The target was an HTH gntR-type domain-containing protein from Actinomycetes: MTDTASAPRVDGETIFLTLRGEILAGVHQPGTAIRETSLAERFGVSRTPVREALSRLQHERLLERVARGLQVPQVDPQQVIQIYDMRILLEEEAARQAAKARQFPDLMRLEALLQRDRQLQDPDDHTRITTNLEFHAAMWNCAHNAVLRDLLDRLSTHLIHAPRSTLSTGNRWAESLDEHEALIHAIEQQDSDAAGKIARQHMETARTLRLQLLRETALQHPLADHRSQR

The starting binder was a 121-residue nanobody, numbered here sequentially along its chain: QGQLVESGGGLVQPGGSLRLSCADAGDISNSGAMAWYRQAPGKERELVARIYSNGAANYADFVKGRFTISRDNAKSTLYLQMNSLKPEDTAMYYCARRKRGTSRRDDYDYWGQGTRVTVSA

Folding the sequences together gives this model.
């Protein structure tokens, strides 16, 4: 909505949020080169605010440095599934520990996040990804186990590289929020076994949907690359 | 209309079992959660068990593994299997349904008429 000579200047924060949203929404495919010069031209700015934004994206692992510069991280379908296998185990354990270690402020935070998420009307993929990660991180924090939190943070950062949200398939957004509610109740009642089972099933559903998405993409890319390399 | 009809109540001895059923003439496939509540004379209605569309369940502390909630979406029916019944389980039992996506866990939009359970020697 630029309509005057005094339109706001694009700064590093704006560039960061724009690119982050695009990466999370799948606008930039895995392996896509991200060039400072092209972005500076696109945003109408010098390279300095672009470099700052790209540095932040690299720090958040939304971009990776390779020999040719920065790129959207490559998706290895086998590695993604292996990550989900580990997340299933660790998120189940995080939920079990959360039920034992949670305190009242932890529960208030979880309830507030669920309430916010239910008020969203047909949110886009970026919003679904970010709010879901926020809820999961809040749940992991209920375990009060820094080692477990660090492991899950690392694993979840890798999943940000998958550009499509599993939460955008059919009724999955609403179903996921019901599952989050069930998890909060189990944690509130300090029922470790129920909390663990709910979290495991929740993650198994996510893995199934992720596998479906990867099969569509992985069969396209690996088969084409294999044939092309002859 | 979204009418819920409970059945399966009755008189039973301590230690006995009952299976409550709740037929939902409405659209059970759109419910985010269904629940059983109970109300003893002169007391407030209290949650017994809740089940979500994915089968996840929450139970009140007093249940302690004695009751099992389940749902059969094909038959549009909610069940409560009640084992090891005690006199304090004597109450009117109500089925409730919540629309998917509501922000409050105890915000049920449809309630049944109830079925009486009496546990006495």
């Amino acid at each position: 909505m630029t309509d005057t000579a005094s339109a706001p200047r694009v700064d590093g924060e704006t560039i960061f949020l724009t690119l982050r949203g695009e990466i999370l929404a799948g606008v930039h495919q895995p392996g896509t080169a991200i060039r400072e010069t092209s972005l500076a031209e696109r945003f109408g700015v010098s390279r300095t605010p672009v470099r700052e934004a790209l540095s932040r994206l690299q720090h958040e692992r939304l971009l990776e440095r390779v020999a040719r510069g920065l790129q959207v991280p490559q998706v290895d379908p086998q590695q993604v599934i292996q990550i989900y296998d580990m997340r299933i185990l660790l998120e189940e354990e995080a939920a079990r520990q959360a039920a034992k270690a949670r305190q009242f402020p932890d529960l208030m935070r979880l309830e507030a996040l669920l309430q916010r998420d239910r008020q969203l009307q047909d949110p886009d993929d970026h919003t679904r990804i970010t709010t879901n990660l926020e809820f999961h991180a809040a749940m992991w924090n209920c375990a009060h186990n820094a080692v477990l939190r660090d492991l899950l943070d690392r694993l979840s950062t890798h999943l940000i590289h998958a550009p499509r949200s599993t939460l955008s398939t059919g009724n999955r957004w609403a179903e996921s929020l019901d599952e989050h509610e069930a998890l909060i109740h189990a944690i509130e009642q300090q029922d470790s076994d129920a909390a663990g089972k709910i979290a495991r099933q929740h993650m198994e559903t996510a893995r199934t949907l992720r596998l479906q998405l990867l099969r569509e993409t992985a069969l396209q890319h690996p088969l084409a690359d294999h044939r092309s390399q002859r | 209309q979204g009418q819920l009809v409970e059945s399966g109540g009755g008189l039973v001895q301590p230690g006995g079992s009952l299976r409550l059923s709740c037929a939902d003439a409405g659209d059970i496939s759109n419910s985010g959660a269904m629940a059983w509540y109970r109300q003893a004379p002169g007391k407030e209605r209290e949650l017994v068990a809740r089940i979500y569309s994915n089968g996840a369940a929450n139970y009140a502390d007093f249940v302690k593994g004695r009751f099992t909630i389940s749902r059969d979406n094909a038959k549009s029916t909610l069940y409560l299997q009640m084992n090891s019944l005690k006199p304090e389980d004597t109450a009117m039992y109500y089925c409730a349904r919540r629309k998917r996506g509501t922000s409050r866990r105890d915000d049920y939009d449809y309630w049944g008429q109830g079925t009486r359970v009496t546990v006495s020697a």

The site was a helical, largely acidic surface of the target. Asp178, Glu179 and Glu181 lay beside a less polar patch formed by Ala182, His185 and Ile198, with the positively charged Arg118 also within reach. The nanobody's CDR2 loop rested on this surface through Tyr52, Asn54, Ala56, Asn58 and Tyr59. Its CDR3 loop supplied several arginines, including Arg105, which formed salt bridges with target Glu111 and Glu188. All structures and outcomes here were computed predictions, and none was confirmed by experiment.

Each round altered the best design so far, called the parent. The first made two CDR3 changes, R98F/T102Q. Binder Arg98 had formed salt bridges with target Asp178 and Glu181 while sitting near the like charge of Arg118, and the backbone of binder Thr102 had hydrogen-bonded to that same target arginine. Introducing the pair was predicted to lower binding. The variant could not be placed reliably on the target. Losing the salt bridges was a plausible cause, though the two changes could not be separated.

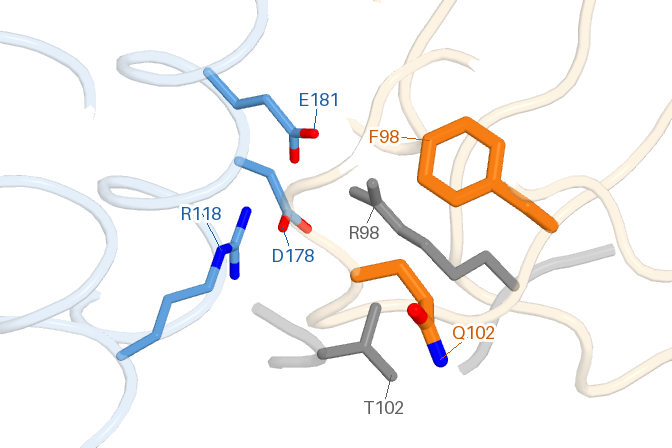
R98F/T102Q, with old side chains in gray, new ones in orange, and target Arg118, Asp178 and Glu181 in blue. The close-ups each come from a single predicted structure, whose polar contacts are dashed; a bond that most other predictions lack is treated as absent in the text.

Round two tried R98E, reversing the charge that had paired with target Asp178 and Glu181. With this change, predicted binding suffered, and no dependable pose emerged. A glutamate might have suited target Arg118, but repulsion from the two acids probably mattered more.

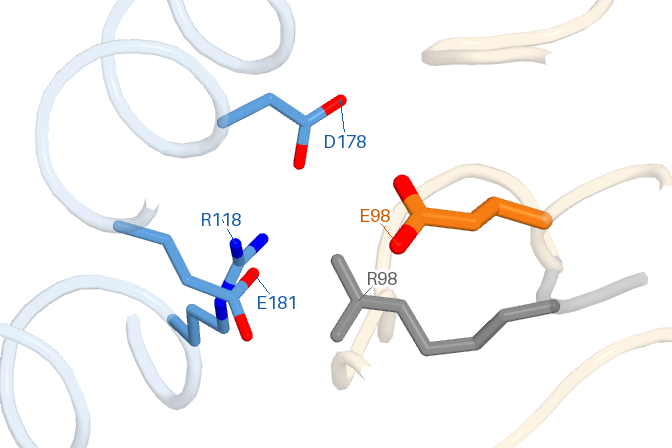
R98E beside target Arg118, Asp178 and Glu181.

Round three combined N58Y/G101Y. In CDR2, Asn58 had hydrogen-bonded to the backbone of target Ala182 and leaned against His185, while Gly101 in CDR3 had only grazed target Arg118 and Asp178. The computed result was a loss of binding relative to the parent. The pose was uncertain, and either bulky ring could have crowded the interface.

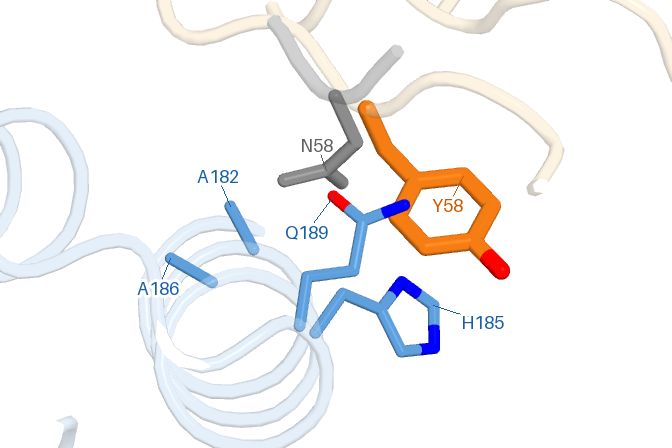
N58Y with target Ala182, His185, Ala186 and Gln189.

Round four made A56Y in CDR2, where alanine's methyl group had touched target Ile198. Introducing tyrosine was predicted to raise binding, and the variant became the parent. The ring spread across target Ala182, His185, Ala186, Ala194 and Ile198, and binder Tyr52 also gained contact with that histidine. Covering more of this mostly nonpolar patch seemed to outweigh the loss of binder Asn54's hydrogen bond and packing with target Glu179.

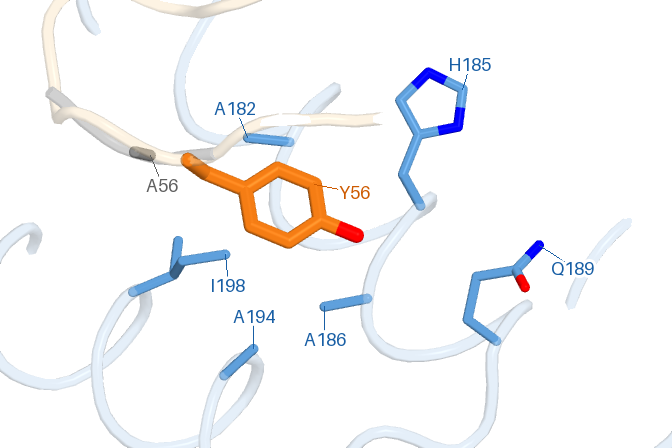
A56Y among target Ala182, His185, Ala186, Gln189, Ala194 and Ile198.

Round five tried R104G, removing a CDR3 side chain that had made only glancing contact with target Arg118. Modelled binding suffered, and the nanobody had no clear placement. So faint a contact did not explain the loss, although the arginine may have supported the loop's shape or added general attraction to an acidic surface.

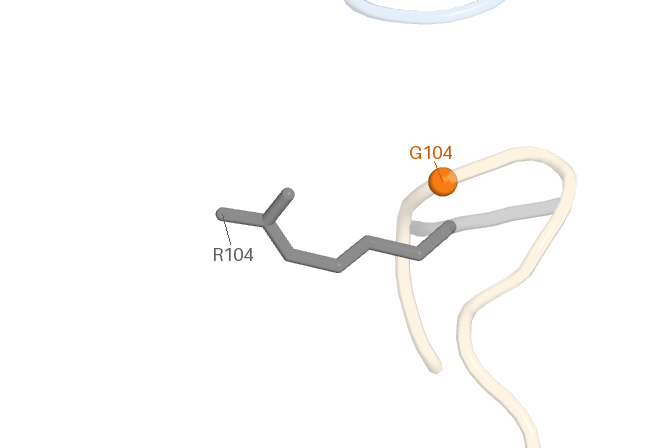
R104G in the binder's CDR3.

Round six made Y56H, exchanging the ring that covered the target patch from Ala182 to Ile198 for a smaller one. The result was a large loss in predicted binding, with no trustworthy pose to inspect. Histidine is more polar than tyrosine and was probably a poor partner for the target's alanines and isoleucine.

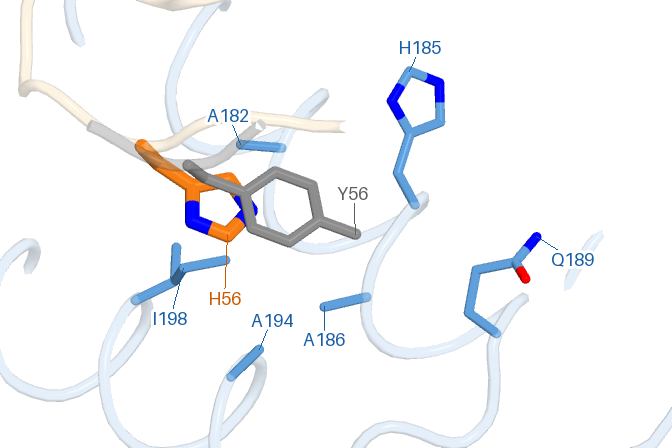
Y56H among target Ala182, His185, Ala186, Gln189, Ala194 and Ile198.

Round seven turned to S103G in CDR3, where serine had just brushed target Arg118. Introducing glycine raised predicted binding, and the change was carried forward alongside A56Y. The backbone of binder Gly103 now hydrogen-bonded to target Arg118. Glycine can adopt backbone angles that other residues resist, which may have let the loop settle more comfortably against the target.

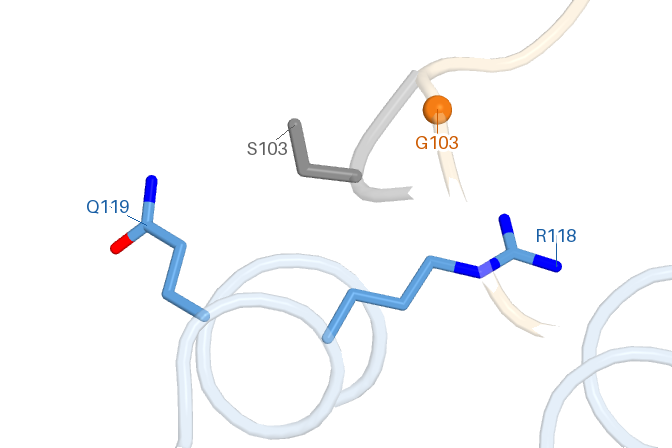
S103G near target Arg118 and Gln119.

Round eight tried G103Y, placing a ring on the residue whose backbone bonded to target Arg118. Here computed binding suffered badly, and no convincing complex was found. Tyrosine probably brought too much bulk, or allowed too little backbone freedom, for this part of the loop.

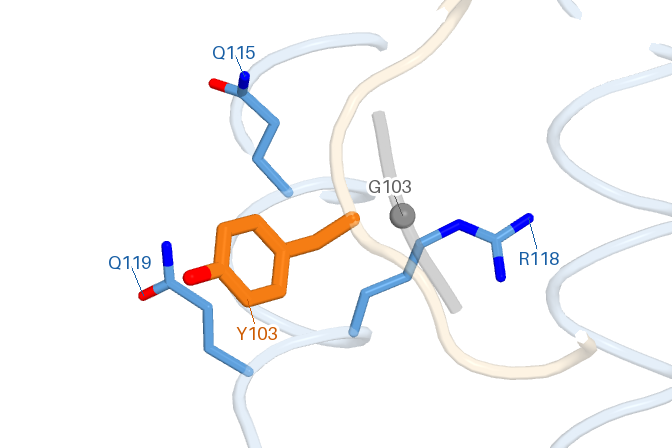
G103Y near target Gln115, Arg118 and Gln119.

Round nine paired R100F/T102S in CDR3. In the parent, Arg100 lay against target Ala174 and Glu175 and formed a salt bridge with the latter, while binder Thr102 skimmed target Arg118 and Asp178. The predicted result was weaker binding than the parent's. Binder Phe100 kept the packing but could not make the salt bridge, Ser102 lightly touched target Arg118, and binder Gly101 gained a backbone hydrogen bond to that arginine. The lost charge pair was the likelier cause, though this round did not isolate it.

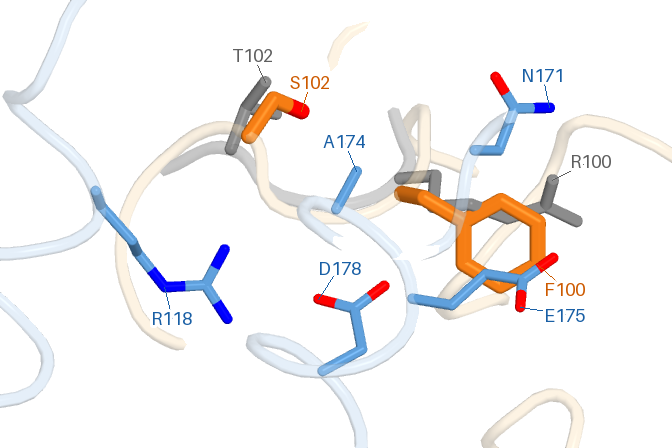
R100F/T102S with target Arg118, Asn171, Ala174, Glu175 and Asp178.

Round ten made G103R, again replacing the glycine whose backbone bonded to target Arg118. Introducing arginine was predicted to lower binding sharply. The backbone hydrogen bond survived, so the contacts alone did not account for the drop. A positive charge near target Arg118 may have hurt, but serine, tyrosine and arginine had all ranked below glycine, suggesting that this position did best without a side chain.

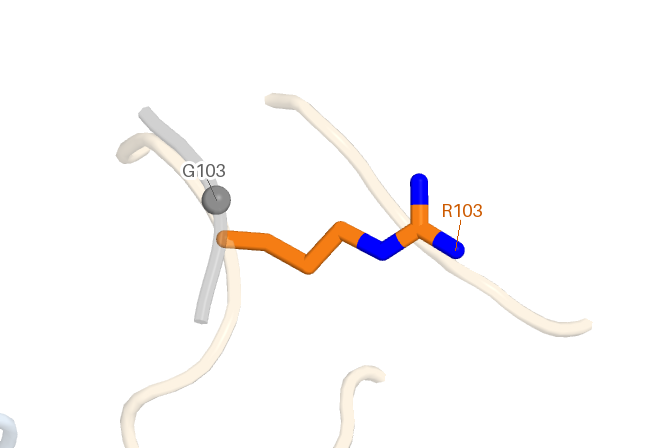
G103R in the binder's CDR3.

Round eleven combined Y56L/K99L. Binder Tyr56 had covered target Ala182, His185, Ala186, Ala194 and Ile198, whereas Lys99 in CDR3 had no consistent partner on the target. Predicted binding improved, and this variant became the parent.

The nanobody shifted its pose, leaving Leu56 against target Glu179 and Ala182, while binder Leu99 made no lasting contact. Binder Arg50 traded a hydrogen bond to target His185 for a salt bridge with Glu181. Binder Tyr52 gained packing with target Asp178, and binder Asn54 recovered its hydrogen bond to target Glu179, although binder Arg100 no longer rested on target Ala174 and Glu175. The gain may have come from this new fit along the acidic residues, but neither change could be credited alone.

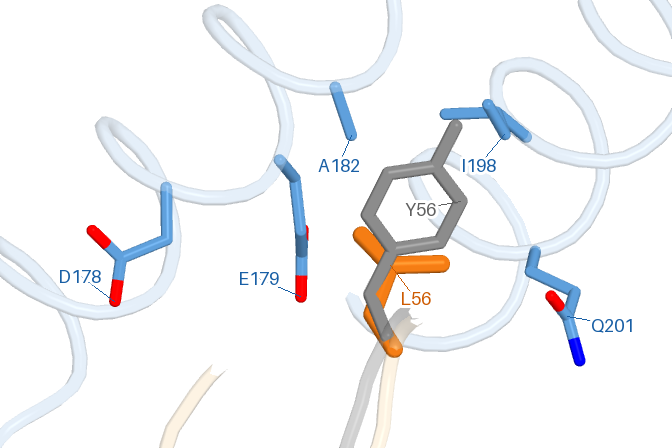
Y56L, with the old binder laid onto the new pose, near target Asp178, Glu179, Ala182, Ile198 and Gln201.

Round twelve tried N58S/T102S. Binder Asn58 had hydrogen-bonded to the backbone of target Ala182 and nestled against both that residue and His185, while binder Thr102 by now had no regular contact. The result was a loss in computed binding. Binder Ser58 scarcely reached those two target residues, and Ser102 only brushed target Arg118. Binder Tyr52 also lost contact with target Ala182, while binder Asn54 picked up target Glu175. Serine was probably too short to do the asparagine's job.

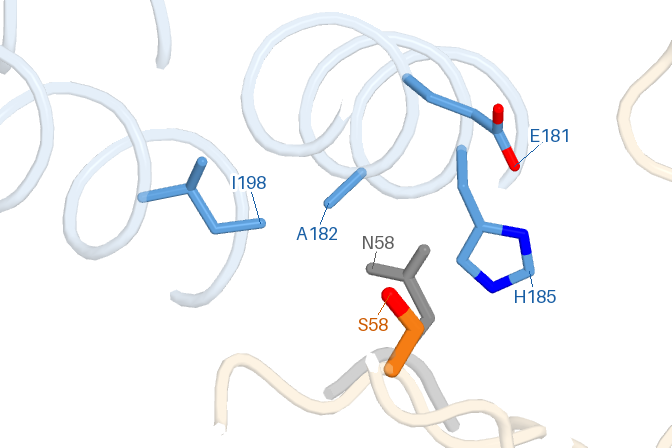
N58S with target Glu181, Ala182, His185 and Ile198.

Round thirteen made T102S alone, at a threonine that had no stable hold on the target. Introducing serine left predicted binding about the same, and the parent was kept. Binder Ser102 grazed target Arg118, and binder Arg100 regained contact with target Ala174. Threonine's extra methyl group seemed to matter little, which pointed to N58S as the cause of the previous loss. It also cast suspicion on R100F in round nine, though that round had a different parent.

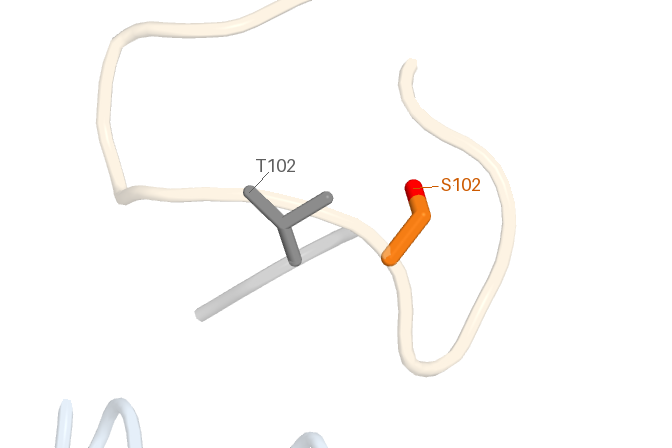
T102S, with the old binder laid onto the new pose.

Round fourteen tried N58L, swapping the amide that bonded to the backbone of target Ala182 for a nonpolar side chain of similar size. Modelled binding suffered greatly. Leucine still sat against target Ala182 and His185 but could not make the hydrogen bond, and binder Tyr59 lost its backbone bond to target His185. A regained salt bridge between binder Arg98 and target Asp178 did not compensate. Together with the tyrosine and serine variants, this suggested that position 58 needed both asparagine's size and its hydrogen bonding.

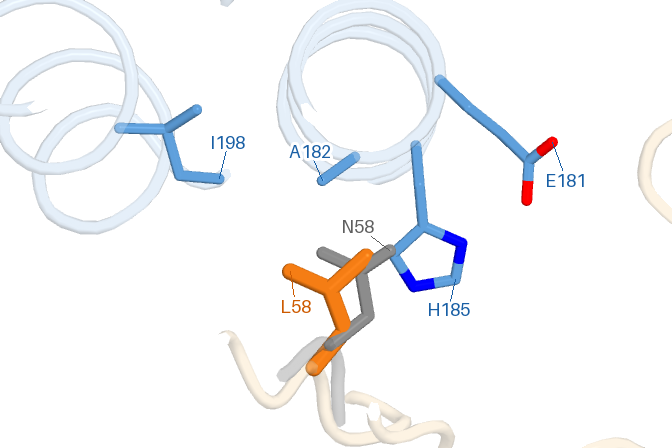
N58L with target Glu181, Ala182, His185 and Ile198.

Round fifteen made Y52P in CDR2. The tyrosine had lain across target Asp178, Glu181 and Ala182 and hydrogen-bonded to Glu181. The result was a steep loss in predicted binding, and the pose could not be settled. Proline offered neither the aromatic ring nor the hydroxyl, and its constrained backbone may also have distorted the loop.

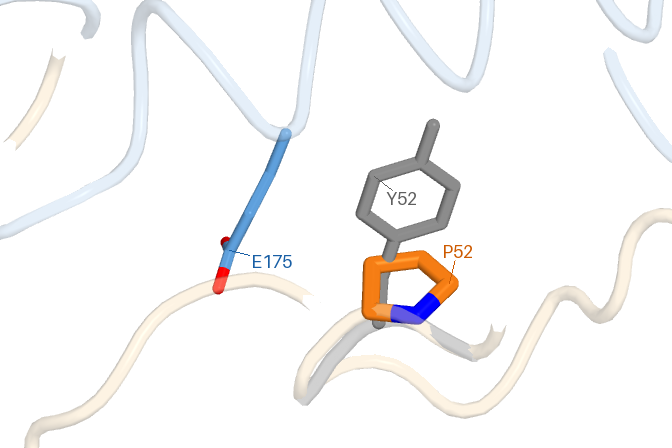
Y52P, with the old binder laid onto the new pose, near target Glu175.

The best design overall came from round eleven and differed from the start by A56L/K99L/S103G: QGQLVESGGGLVQPGGSLRLSCADAGDISNSGAMAWYRQAPGKERELVARIYSNGLANYADFVKGRFTISRDNAKSTLYLQMNSLKPEDTAMYYCARRLRGTGRRDDYDYWGQGTRVTVSA

Its predicted binding was far better than that of the starting design, and its interface was modelled with moderate confidence.

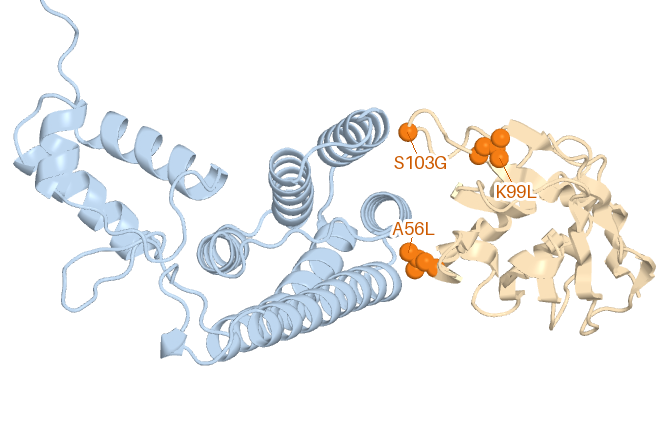
The whole final complex, with the target in pale blue, the binder in pale orange and the side chains that differ from the start as orange spheres.

For this target, the predictions favored a binder that met the acidic helical surface with positive charges and well-placed hydrogen bonds. Target Glu181 was the hub, forming salt bridges with binder Arg50 and Arg98 and a hydrogen bond with binder Tyr52, while binder Arg105 paired with target Glu111 and Glu188. In CDR2, the preferred residues were tyrosine at 52 and asparagine at 58, supported by hydrogen bonds from Asn54 and the backbone of Tyr59. Position 56 did well with a sizeable, mostly hydrophobic side chain, either tyrosine or, alongside K99L, leucine. In CDR3, position 103 favored glycine, while 102 accepted threonine or serine.

The predictions argued against histidine at binder position 56, proline at 52, any tested replacement for Asn58 and bulky residues at 103. They also favored keeping the CDR3 arginines, since every variant that gave up Arg98, Arg100 or Arg104 ranked below its parent.